Biochemist: Let's start with a histidine. The target is an HPt domain-containing protein from an unclassified Elusimicrobiota, and in HPt domains a conserved histidine typically carries the phosphoryl group. Here it sits on a helical face beside a run of small residues, and the binder is a nanobody.
Target sequence: MPAYKISIDRDLEDLVPAYLENRRKELPEFFALAGAGNFDQLSKAGHKLAGSGGGYGFDRLSELGRRLEELALAEDRQGLEDCLAALKDYLENLEITYS
Starting nanobody sequence: QVQLQESGGGLVQPGGSLRLSCAASGRASSYLAMGWFRQAPGKGREFVASIAYNEDYTDYTDSVKGRFTISRDNAKNTMYLQMNNLKPEDTATYYCARVKDLALSEAESEYDHWGQGTQVTVSS

This is the structural model for those sequences.
């Protein structure tokens, strides 16, 4: 599977590993919310994710967060499943360099 | 060593406006989400507003929506709260804060650095 190559400002070196670990720990909760049809909480989760990644290297994460928010508001279960799978793929296949 | 310093508080009549500022220092602080909380005497600290590094992503508590605007100037490492149409119930000490994580949060426990607070008093 192709790796997502990310260049991150060295000033963030101390913060990024924990940030990513937290995002990975949230994945099971997102899948559970989608399966339970808790679209309100999932939309809020998408909003928070959309605000977190952009501008410092994780633009795809912000894009996936925006999509998650929109799909949850639309109650689009298939779209949510596809978006969460894409989010999981992204978070599992990062290659990070600091500059 | 992260430091946060609020300014801009004061006494204002109902319907008036104030603009709070929060100057932040420290490595990486311009990338972190930030927020405003307030505490009235005898009450717990409550969430007011937060803003991500991407300035388009903000959250507000319901009682301030449409009246308060959070913003930031990442080049100056400064966050602002524009407070319009102030009401007596907005009277509180206002604190700026920085999130532990790079993610936006409404939860007080997710903030790890706090300013000293600035007093806002709305009284006729």
């Amino acid at each position: 599977m192709p790796a997502y190559k990310i260049s991150i400002d060295r000033d963030l070196e101390d913060l990024v590993p924990a940030y990513l670990e937290n995002r990975r720990k949230e994945l099971p909760e997102f899948f559970a919310l989608a399966g339970a049809g808790n679209f309100d909480q999932l939309s809020k989760a998408g909003h928070k994710l959309a605000g977190s990644g952009g501008g410092y290297g994780f633009d795809r994460l912000s894009e996936l967060g925006r999509r998650l928010e929109e799909l949850a508001l639309a109650e689009d279960r298939q779209g949510l499943e596809d978006c969460l799978a894409a989010l999981k793929d992204y978070l599992e296949n990062l290659e990070i360099t600091y500059s | 060593q992260v430091q946060l310093q609020e300014s801009g508080g004061g006494l204002v009549q109902p319907g008036g406006s104030l603009r709070l500022s929060c100057a932040a220092s420290g490595r990486a602080s311009s990338y972190l989400a930030m927020g405003w909380f307030r505490q009235a005497p005898g009450k717990g600290r409550e969430f007011v507003a937060s803003i991500a590094y991407n300035e388009d992503y903000t959250d507000y508590t319901d009682s301030v929506k449409g009246r308060f605007t959070i913003s930031r100037d990442n080049a100056k490492n400064t966050m602002y709260l524009q407070m319009n149409n102030l009401k007596p119930e907005d009277t509180a000490t206002y604190y700026c804060a920085r999130v532990k994580d790079l993610a936006l949060s409404e939860a007080e426990s997710e903030y790890d650095h706090w300013g000293q607070g600035t007093q806002v008093t709305v009284s006729s």
Numbering simply runs along each chain. That histidine is the target's His47. What does the nanobody do around it?

Structural biologist: CDR2 covers it: Asp59 hydrogen-bonds to His47, and Tyr57 lies over the target's Ala50 and Gly51. CDR1 reaches Asp9, Asp11, Leu12 and Leu15, while CDR3 sits near Tyr19, Asn22, Arg23, Lys48 and Tyr56. The structures are predicted, and the binding labels rest on how those modelled interfaces score, not on measurement.

Biochemist: Take p.Tyr31Asp + p.Tyr57Arg. Tyr31, in CDR1, hydrogen-bonds to the target's Asp9 and touches Leu12 and Tyr56; Tyr57 covers Ala50 and Gly51. What happens?

Structural biologist: The design is predicted to bind much more weakly, so the reference stays. The model places neither new side chain reliably. One likely problem is charge, since Asp31 would face the target's Asp9.

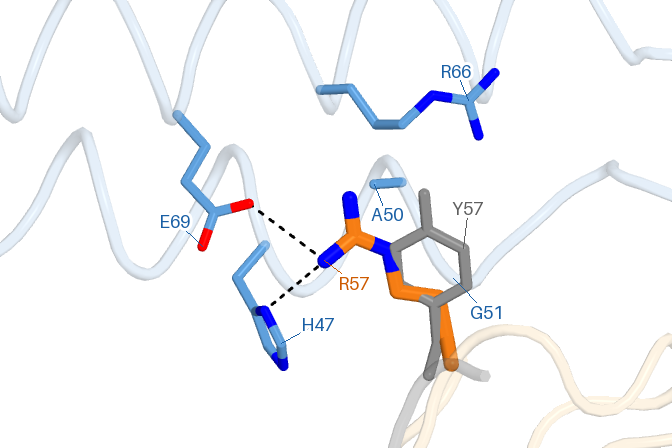
Close-up of p.Tyr57Arg near the target's His47, Ala50 and Gly51, with the old side chain gray, the new one orange and target residues blue. Throughout, dashed lines are the polar contacts of just the one model drawn; the description keeps to bonds found in a majority of the models.

Biochemist: And p.Ala52Glu + p.Tyr53Trp, both in CDR2? Ala52 rests on the target's Gly51, and Tyr53 on Gly55 and Tyr56.

Structural biologist: This pair is predicted to be harmful, and the reference is unchanged. The new contacts can't be read with confidence. Glutamate is much larger than alanine and charged, which may suit the spot against Gly51 poorly.

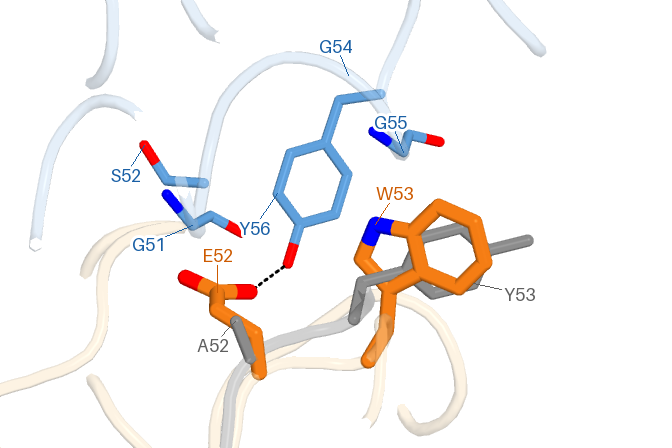
Close-up of p.Ala52Glu and p.Tyr53Trp beside the target's Gly51, Gly55 and Tyr56.

Biochemist: Now the histidine's own partner: p.Asp59Ser removes the side chain that hydrogen-bonds to His47.

Structural biologist: Computed binding hardly moves, and the reference stays. Ser59 makes no lasting contact with the target, so the hydrogen bond from Asp59 seems to contribute little here.

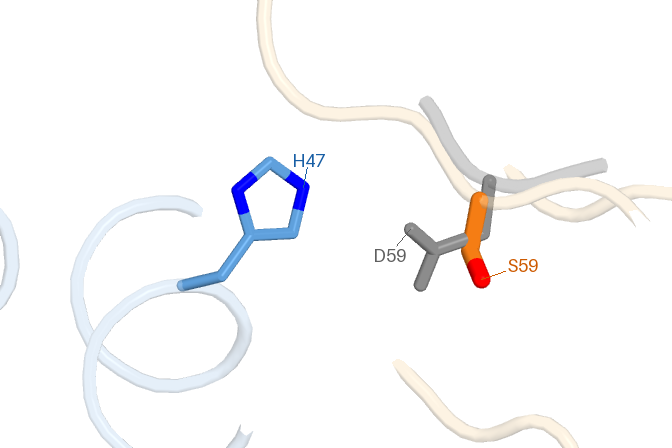
Close-up of p.Asp59Ser and the target's His47.

Biochemist: Consider p.Arg27Gly + p.Tyr53Gly. Arg27 in CDR1 lies against the target's Asp11, and Tyr53 against Gly55 and Tyr56. Both side chains all but vanish.

Structural biologist: The design is predicted to be harmless, no better and no worse, so the reference is kept. Gly27 touches nothing steadily, while the backbone of Gly53 hydrogen-bonds to Tyr56. Perhaps neither original side chain matters much in this pose, though the paired edits could also offset each other.

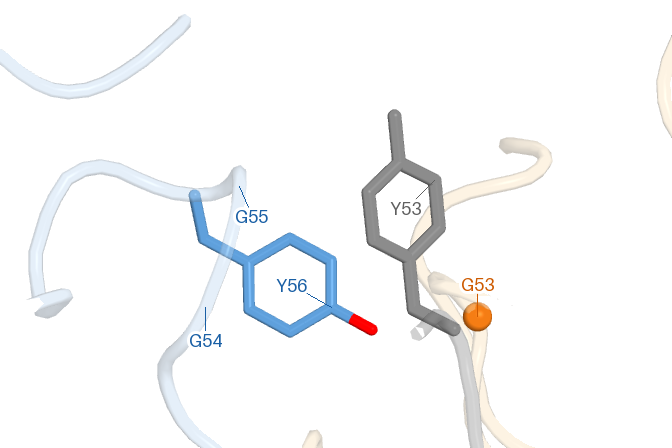
Close-up of p.Tyr53Gly with the target's Gly54, Gly55 and Tyr56.

Biochemist: Next, p.Tyr57Gln + p.Asp101Val + p.Leu104Arg. Tyr57 covers Ala50 and Gly51. In CDR3, Asp101 hydrogen-bonds to the target's Asn22 and forms a salt bridge with Arg23, and Leu104 sits on Lys48.

Structural biologist: It underperforms badly in silico, and the reference holds. No dependable contacts emerge for the three newcomers. Valine cannot pair with Arg23's charge, which is one plausible cost among several.

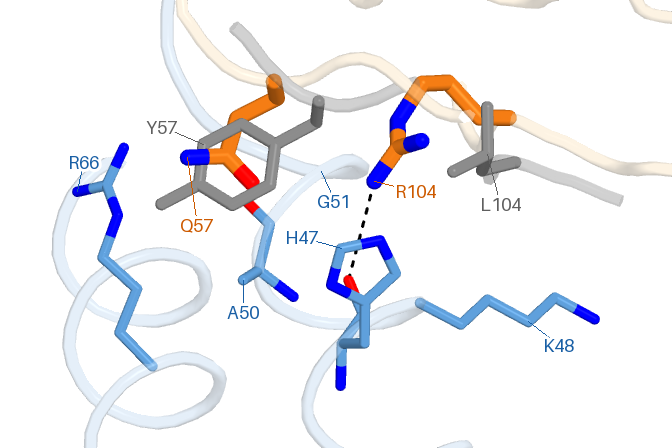
Close-up of p.Tyr57Gln and p.Leu104Arg near the target's His47, Lys48, Ala50 and Gly51.

Biochemist: What about p.Tyr57Gln again, now with p.Leu102Ile + p.Ala103Trp? Leu102 touches the target's Tyr19 and Tyr56 and makes a backbone hydrogen bond to Tyr56. Ala103 only grazes Tyr19, Arg23 and Ser52.

Structural biologist: Computed binding goes down sharply; the reference remains. The modelled placement is too uncertain to interpret. Tryptophan's bulk may be hard to fit where alanine merely grazed the surface, but the three effects can't be separated.

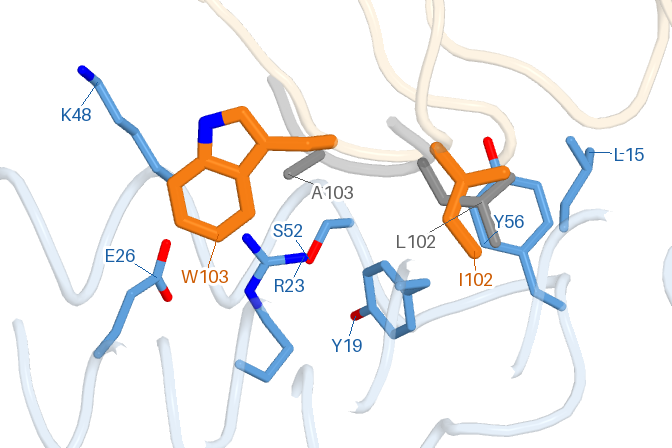
Close-up of p.Leu102Ile and p.Ala103Trp around the target's Tyr19, Arg23, Ser52 and Tyr56.

Biochemist: Here is a lone edit, p.Tyr53Val, at the CDR2 residue that touches Gly55 and Tyr56.

Structural biologist: It makes no real difference to predicted binding, and the reference stays. Val53 still meets Tyr56 but loses Gly55, and Leu32 of the nanobody drops its contact with the target's Leu15. The tyrosine ring does not appear essential at position 53.

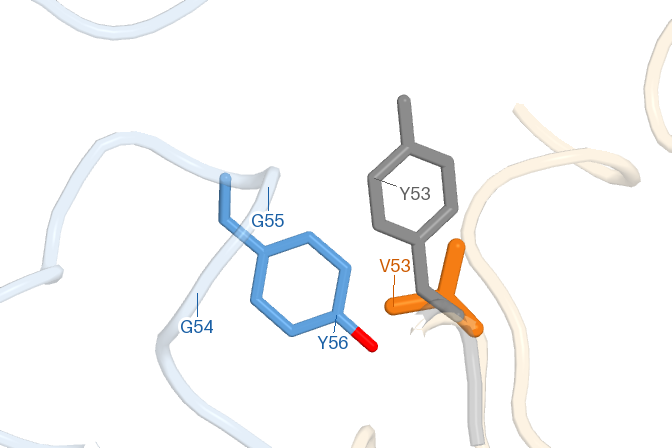
Close-up of p.Tyr53Val with the target's Gly55 and Tyr56.

Biochemist: Then p.Leu32Asp + p.Tyr53Asp. Leu32, in CDR1, rests on the target's Leu15; Tyr53 is on Gly55 and Tyr56.

Structural biologist: The design is predicted to bind more weakly, leaving the reference in place. Neither aspartate has a clear modelled position. A charged side chain is a poor match for greasy Leu15, which may explain part of the loss.

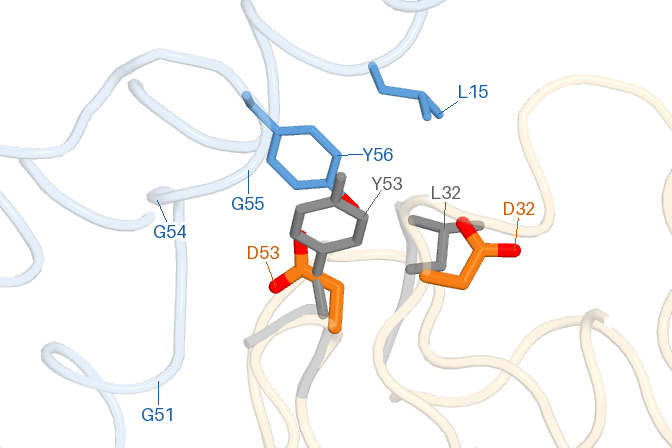
Close-up of p.Leu32Asp and p.Tyr53Asp near the target's Leu15, Gly55 and Tyr56.

Biochemist: Back to CDR3 with p.Asp101Tyr + p.Leu102Val. Asp101 serves Asn22 and Arg23, and Leu102 serves Tyr19 and Tyr56.

Structural biologist: It underperforms the reference in silico, so nothing carries over. The new contacts are unresolved. Tyrosine lacks the negative charge that pairs with Arg23, a likely loss, though Val102 may share the blame.

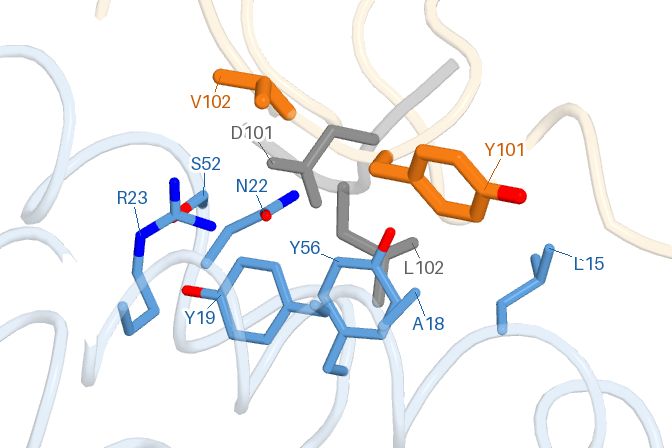
Close-up of p.Asp101Tyr and p.Leu102Val with the target's Tyr19, Asn22, Arg23 and Tyr56.

Biochemist: The same two positions can change differently: p.Asp101Gly + p.Leu102Tyr, replacing the same charge pairing and the same contacts with Tyr19 and Tyr56.

Structural biologist: This version is also predicted to be harmful, and the reference is retained. Again the model is vague about the new side chains. Glycine offers Arg23 no charge either, but the pair leaves each edit's share open.

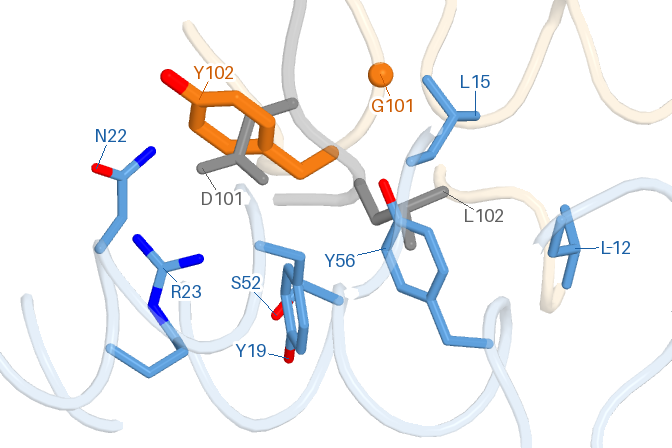
Close-up of p.Asp101Gly and p.Leu102Tyr near the target's Tyr19, Asn22, Arg23 and Tyr56.

Biochemist: Now p.Thr58His + p.Leu104Ile. Thr58 makes a backbone hydrogen bond to the target's His47, and Leu104 lies on Lys48.

Structural biologist: The design is predicted to bind more tightly and becomes the reference, with both edits carried forward. Yet the contacts look thinner: His58 has no steady partner, Ile104 only skims Lys48, Tyr31 loses its hydrogen bond to Asp9, and Ala52 leaves Gly51. They don't explain the gain.

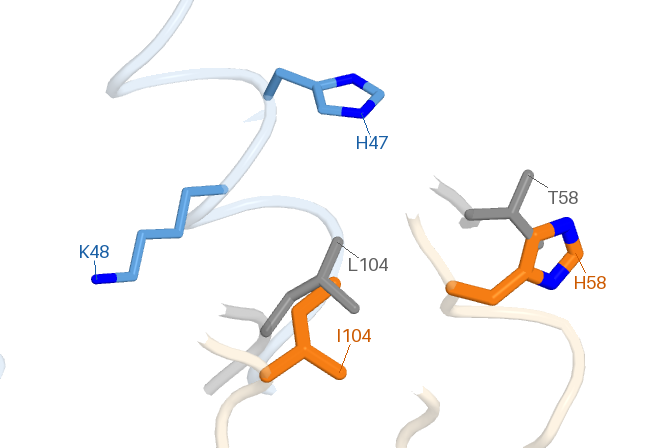
Close-up of p.Thr58His and p.Leu104Ile with the target's His47 and Lys48.

Biochemist: On that new reference, try p.Ser29Gly + p.Tyr57Ile. Ser29 in CDR1 just brushes the target's Leu15; Tyr57 now covers Ala50, Gly51 and Gly54.

Structural biologist: Computed binding goes down, so both edits are dropped. Ile57 keeps Ala50 and Gly51 but not Gly54, and Gly29 touches nothing steadily. Arg27, Tyr31 and Ala52 regain contacts with Asp11, Asp9 and Gly51, respectively, without rescuing the design. Losing tyrosine's broad aromatic ring may be the cost.

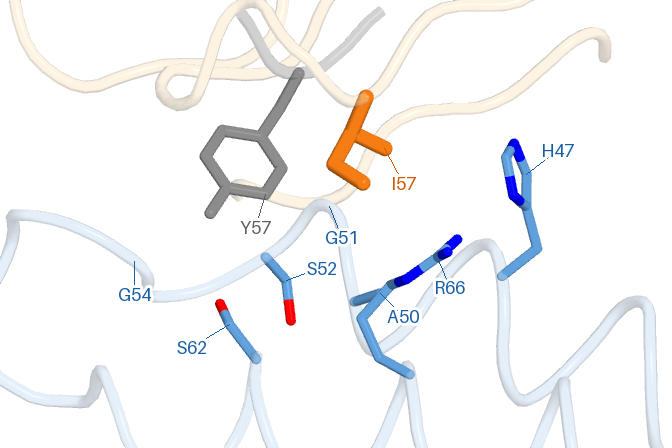
Close-up of p.Tyr57Ile against the target's His47, Ala50, Gly51 and Gly54.

Biochemist: What of p.Tyr53Arg + p.Leu102Ser? In the reference, Tyr53 touches Tyr56, while Leu102 contacts Leu15, Tyr19 and Tyr56 and keeps its backbone hydrogen bond to Tyr56.

Structural biologist: It outperforms the reference in silico and replaces it. The pose shifts: Ser102 hydrogen-bonds to the backbone of the target's Ser52 and touches Ser52 and Tyr56, while Arg53 only skims Gly54 and Gly55. Arg27 gains a salt bridge with Asp11, Ala28 meets Leu15, and Tyr31 meets Gly55. A small polar residue at 102 may suit this pose, but the two edits arrive together.

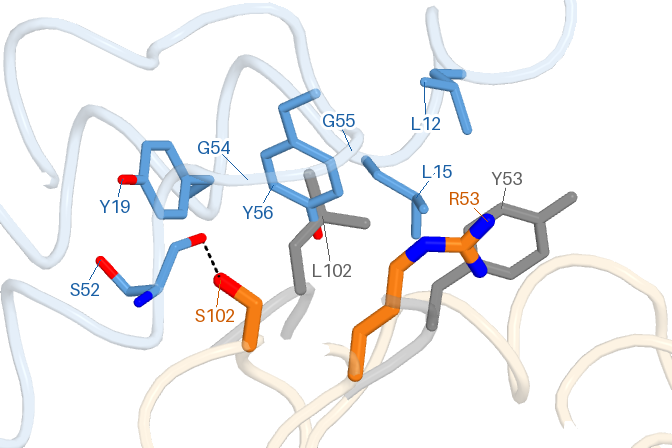
Close-up of p.Tyr53Arg and p.Leu102Ser near the target's Ser52, Gly54, Gly55 and Tyr56.

Biochemist: A single edit again, p.Leu32Tyr. Leu32 now only grazes the target's Leu15 and Tyr56.

Structural biologist: This edit is predicted to be helpful, and Tyr32 joins the reference. It settles against Leu15, Lys100 touches Ala18, and Ser102 adds a hydrogen bond to Tyr56. Ala28 and Tyr31 give up Leu15 and Gly55, and Asp101 no longer sits near the like-charged Glu26. The larger aromatic side chain probably covers Leu15 better.

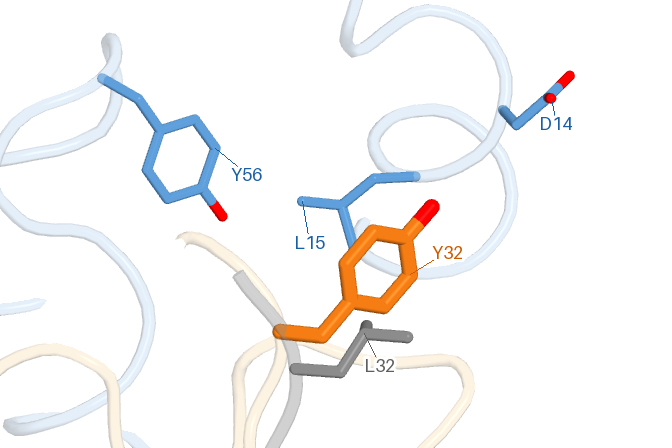
Close-up of p.Leu32Tyr with the target's Asp14, Leu15 and Tyr56.

Biochemist: Next, p.Arg27Ser + p.Tyr31Lys + p.Ser102Asp. Arg27 has its salt bridge with Asp11, Tyr31 touches Leu12 and Tyr56, and Ser102 hydrogen-bonds to Tyr56 and to the backbone of Ser52, touching both residues.

Structural biologist: The design is predicted to bind far more weakly, so the reference stands. The pose shifts again. Lys31 gains contacts with Asp11, Leu12 and Leu15, including a hydrogen bond to Asp11's backbone, and Asp102 still touches Ser52 and Tyr56. But Ser27 touches nothing steadily, and Asp101 loses its hydrogen bond to Asn22. Losing Arg27's charge pairing is a plausible contributor.

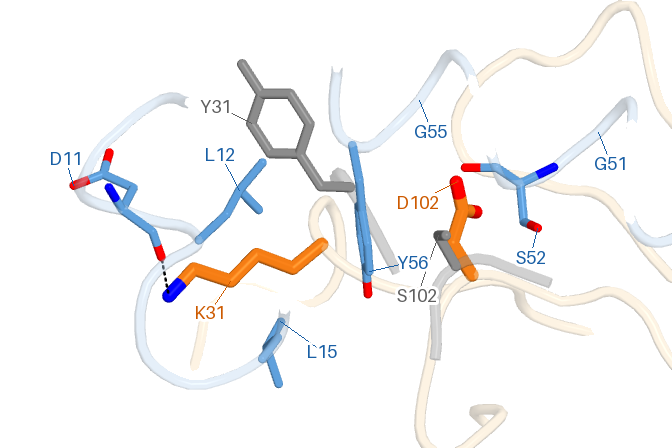
Close-up of p.Tyr31Lys and p.Ser102Asp around the target's Asp11, Leu12, Ser52 and Tyr56.

Biochemist: And p.Arg27His + p.Tyr57Leu? Arg27 is paired with Asp11, and Tyr57 touches His47, Ala50 and Gly51.

Structural biologist: Computed binding drops steeply, and the reference is unchanged. The replacements have no trustworthy placement. Leucine, like isoleucine before it, is greasy but not aromatic, which may matter on this surface.

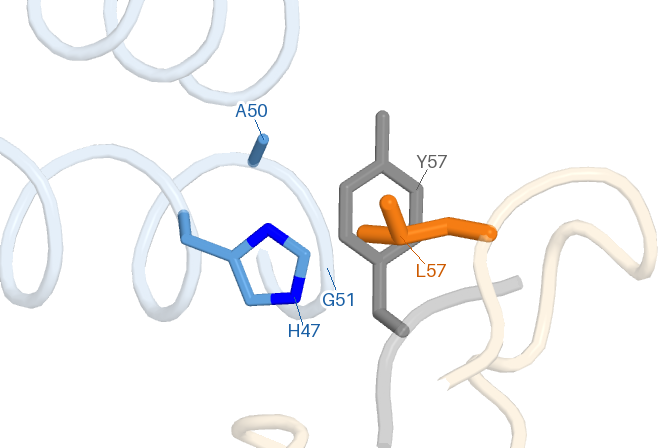
Close-up of p.Tyr57Leu with the target's His47, Ala50 and Gly51.

Biochemist: Let's consider p.Ser102Leu + p.Ser105Gly. Ser102 has its hydrogen bonds to Ser52's backbone and to Tyr56; Ser105, also in CDR3, has no steady contact.

Structural biologist: It is predicted to be strongly harmful, and the reference remains. Leu102 touches Tyr19 and Tyr56 but cannot make the serine's side-chain hydrogen bonds, a likely cost. Gly105 still touches nothing. New contacts from Tyr31 to Asp9 and from Arg53 to Gly55 don't compensate.

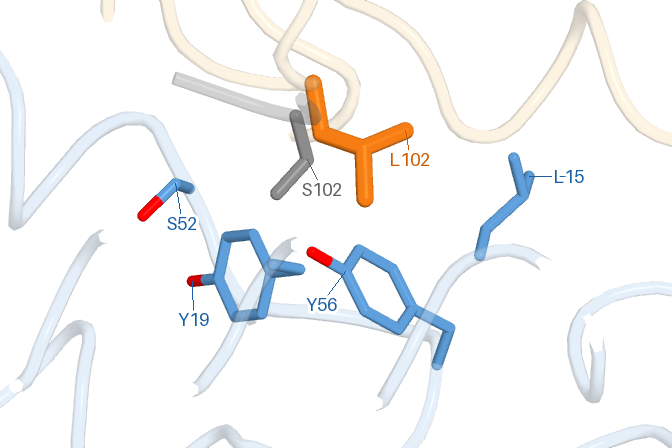
Close-up of p.Ser102Leu near the target's Tyr19, Ser52 and Tyr56.

Biochemist: Then p.Arg53Trp + p.His58Thr. Arg53 skims Gly54, and His58 skims His47.

Structural biologist: The design is predicted to bind much more weakly, so Arg53 and His58 stay in the reference. Oddly, Trp53 rests on Gly55, and Thr58 regains a backbone hydrogen bond to His47. Elsewhere, Asp101 comes near the like-charged Glu26, and Ser102 loses its hydrogen bond to Tyr56. That may contribute, but the contacts don't fully account for so large a drop.

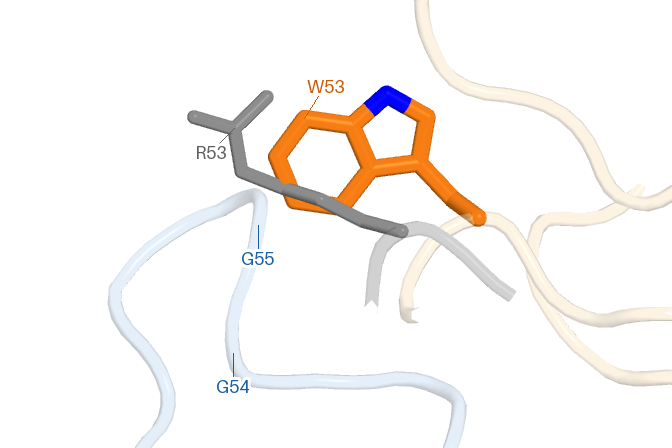
Close-up of p.Arg53Trp with the target's Gly54 and Gly55.

Biochemist: Now p.Tyr31Ile + p.Asn54Ala + p.Val99Ala. Tyr31 touches Leu12 and Tyr56; Asn54 in CDR2 and Val99 in CDR3 have no steady contact.

Structural biologist: It is predicted to bind more tightly, and all three edits enter the reference. Ile31 lies on Gly55 and Tyr56, and Arg27 hydrogen-bonds to Asp11's backbone and forms a salt bridge with Asp14. Ala54 and Ala99 touch nothing steadily. Tyr32, Lys100 and Ser102 lose contacts with Leu15, Ala18 and Tyr56. Arg27's fit to the acidic patch may help, but no single edit can be credited.

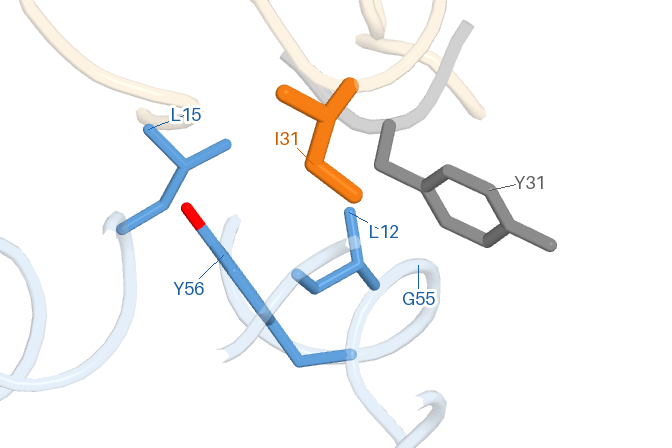
Close-up of p.Tyr31Ile with the target's Leu12, Gly55 and Tyr56.

Biochemist: So which design ends up as the overall best?

Structural biologist: This last one, which is predicted to bind much more tightly than the starting nanobody. It carries p.Tyr31Ile + p.Leu32Tyr + p.Tyr53Arg + p.Asn54Ala + p.Thr58His + p.Val99Ala + p.Leu102Ser + p.Leu104Ile.
Final nanobody sequence: QVQLQESGGGLVQPGGSLRLSCAASGRASSIYAMGWFRQAPGKGREFVASIARAEDYHDYTDSVKGRFTISRDNAKNTMYLQMNNLKPEDTATYYCARAKDSAISEAESEYDHWGQGTQVTVSS

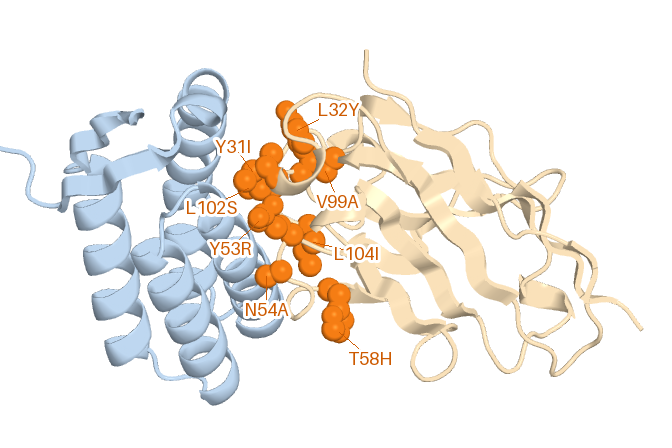
The whole final complex, with the target pale blue, the nanobody pale orange and the side chains that differ from the start shown as orange spheres.

Biochemist: What does this target want from a binder, then?

Structural biologist: The predictions favor an aromatic tyrosine at 57, over His47, Ala50 and Gly51: arginine, glutamine, isoleucine and leucine all appear in weaker designs, though always alongside other edits. They favor aspartate at 101 for Asn22 and Arg23, with the same caveat for valine, tyrosine and glycine. At 102, serine suits the final pose, reaching Ser52's backbone; larger greasy residues and aspartate all sit in weaker designs.

Biochemist: And CDR1?

Structural biologist: Arginine at 27 can pair with Asp11 or Asp14. Its worth seems to depend on the pose, since glycine is tolerated early on, while serine and histidine appear in much weaker designs. Position 31 accepts isoleucine against Gly55 and Tyr56, and tyrosine at 32 is the one gain seen in isolation, even though its contact with Leu15 is absent from the final model.

Biochemist: What should a designer avoid?

Structural biologist: Acidic side chains facing Asp9 or greasy Leu15, bulk or charge at 52 against Gly51, and probably arginine at 104 beside Lys48, where isoleucine is accepted. Position 53 is forgiving of valine, but tryptophan and aspartate there occur only in weaker designs. His58 is favored without a clear contact-based reason, and the hydrogen bond from Asp59 to His47 looks dispensable, at least in the starting pose.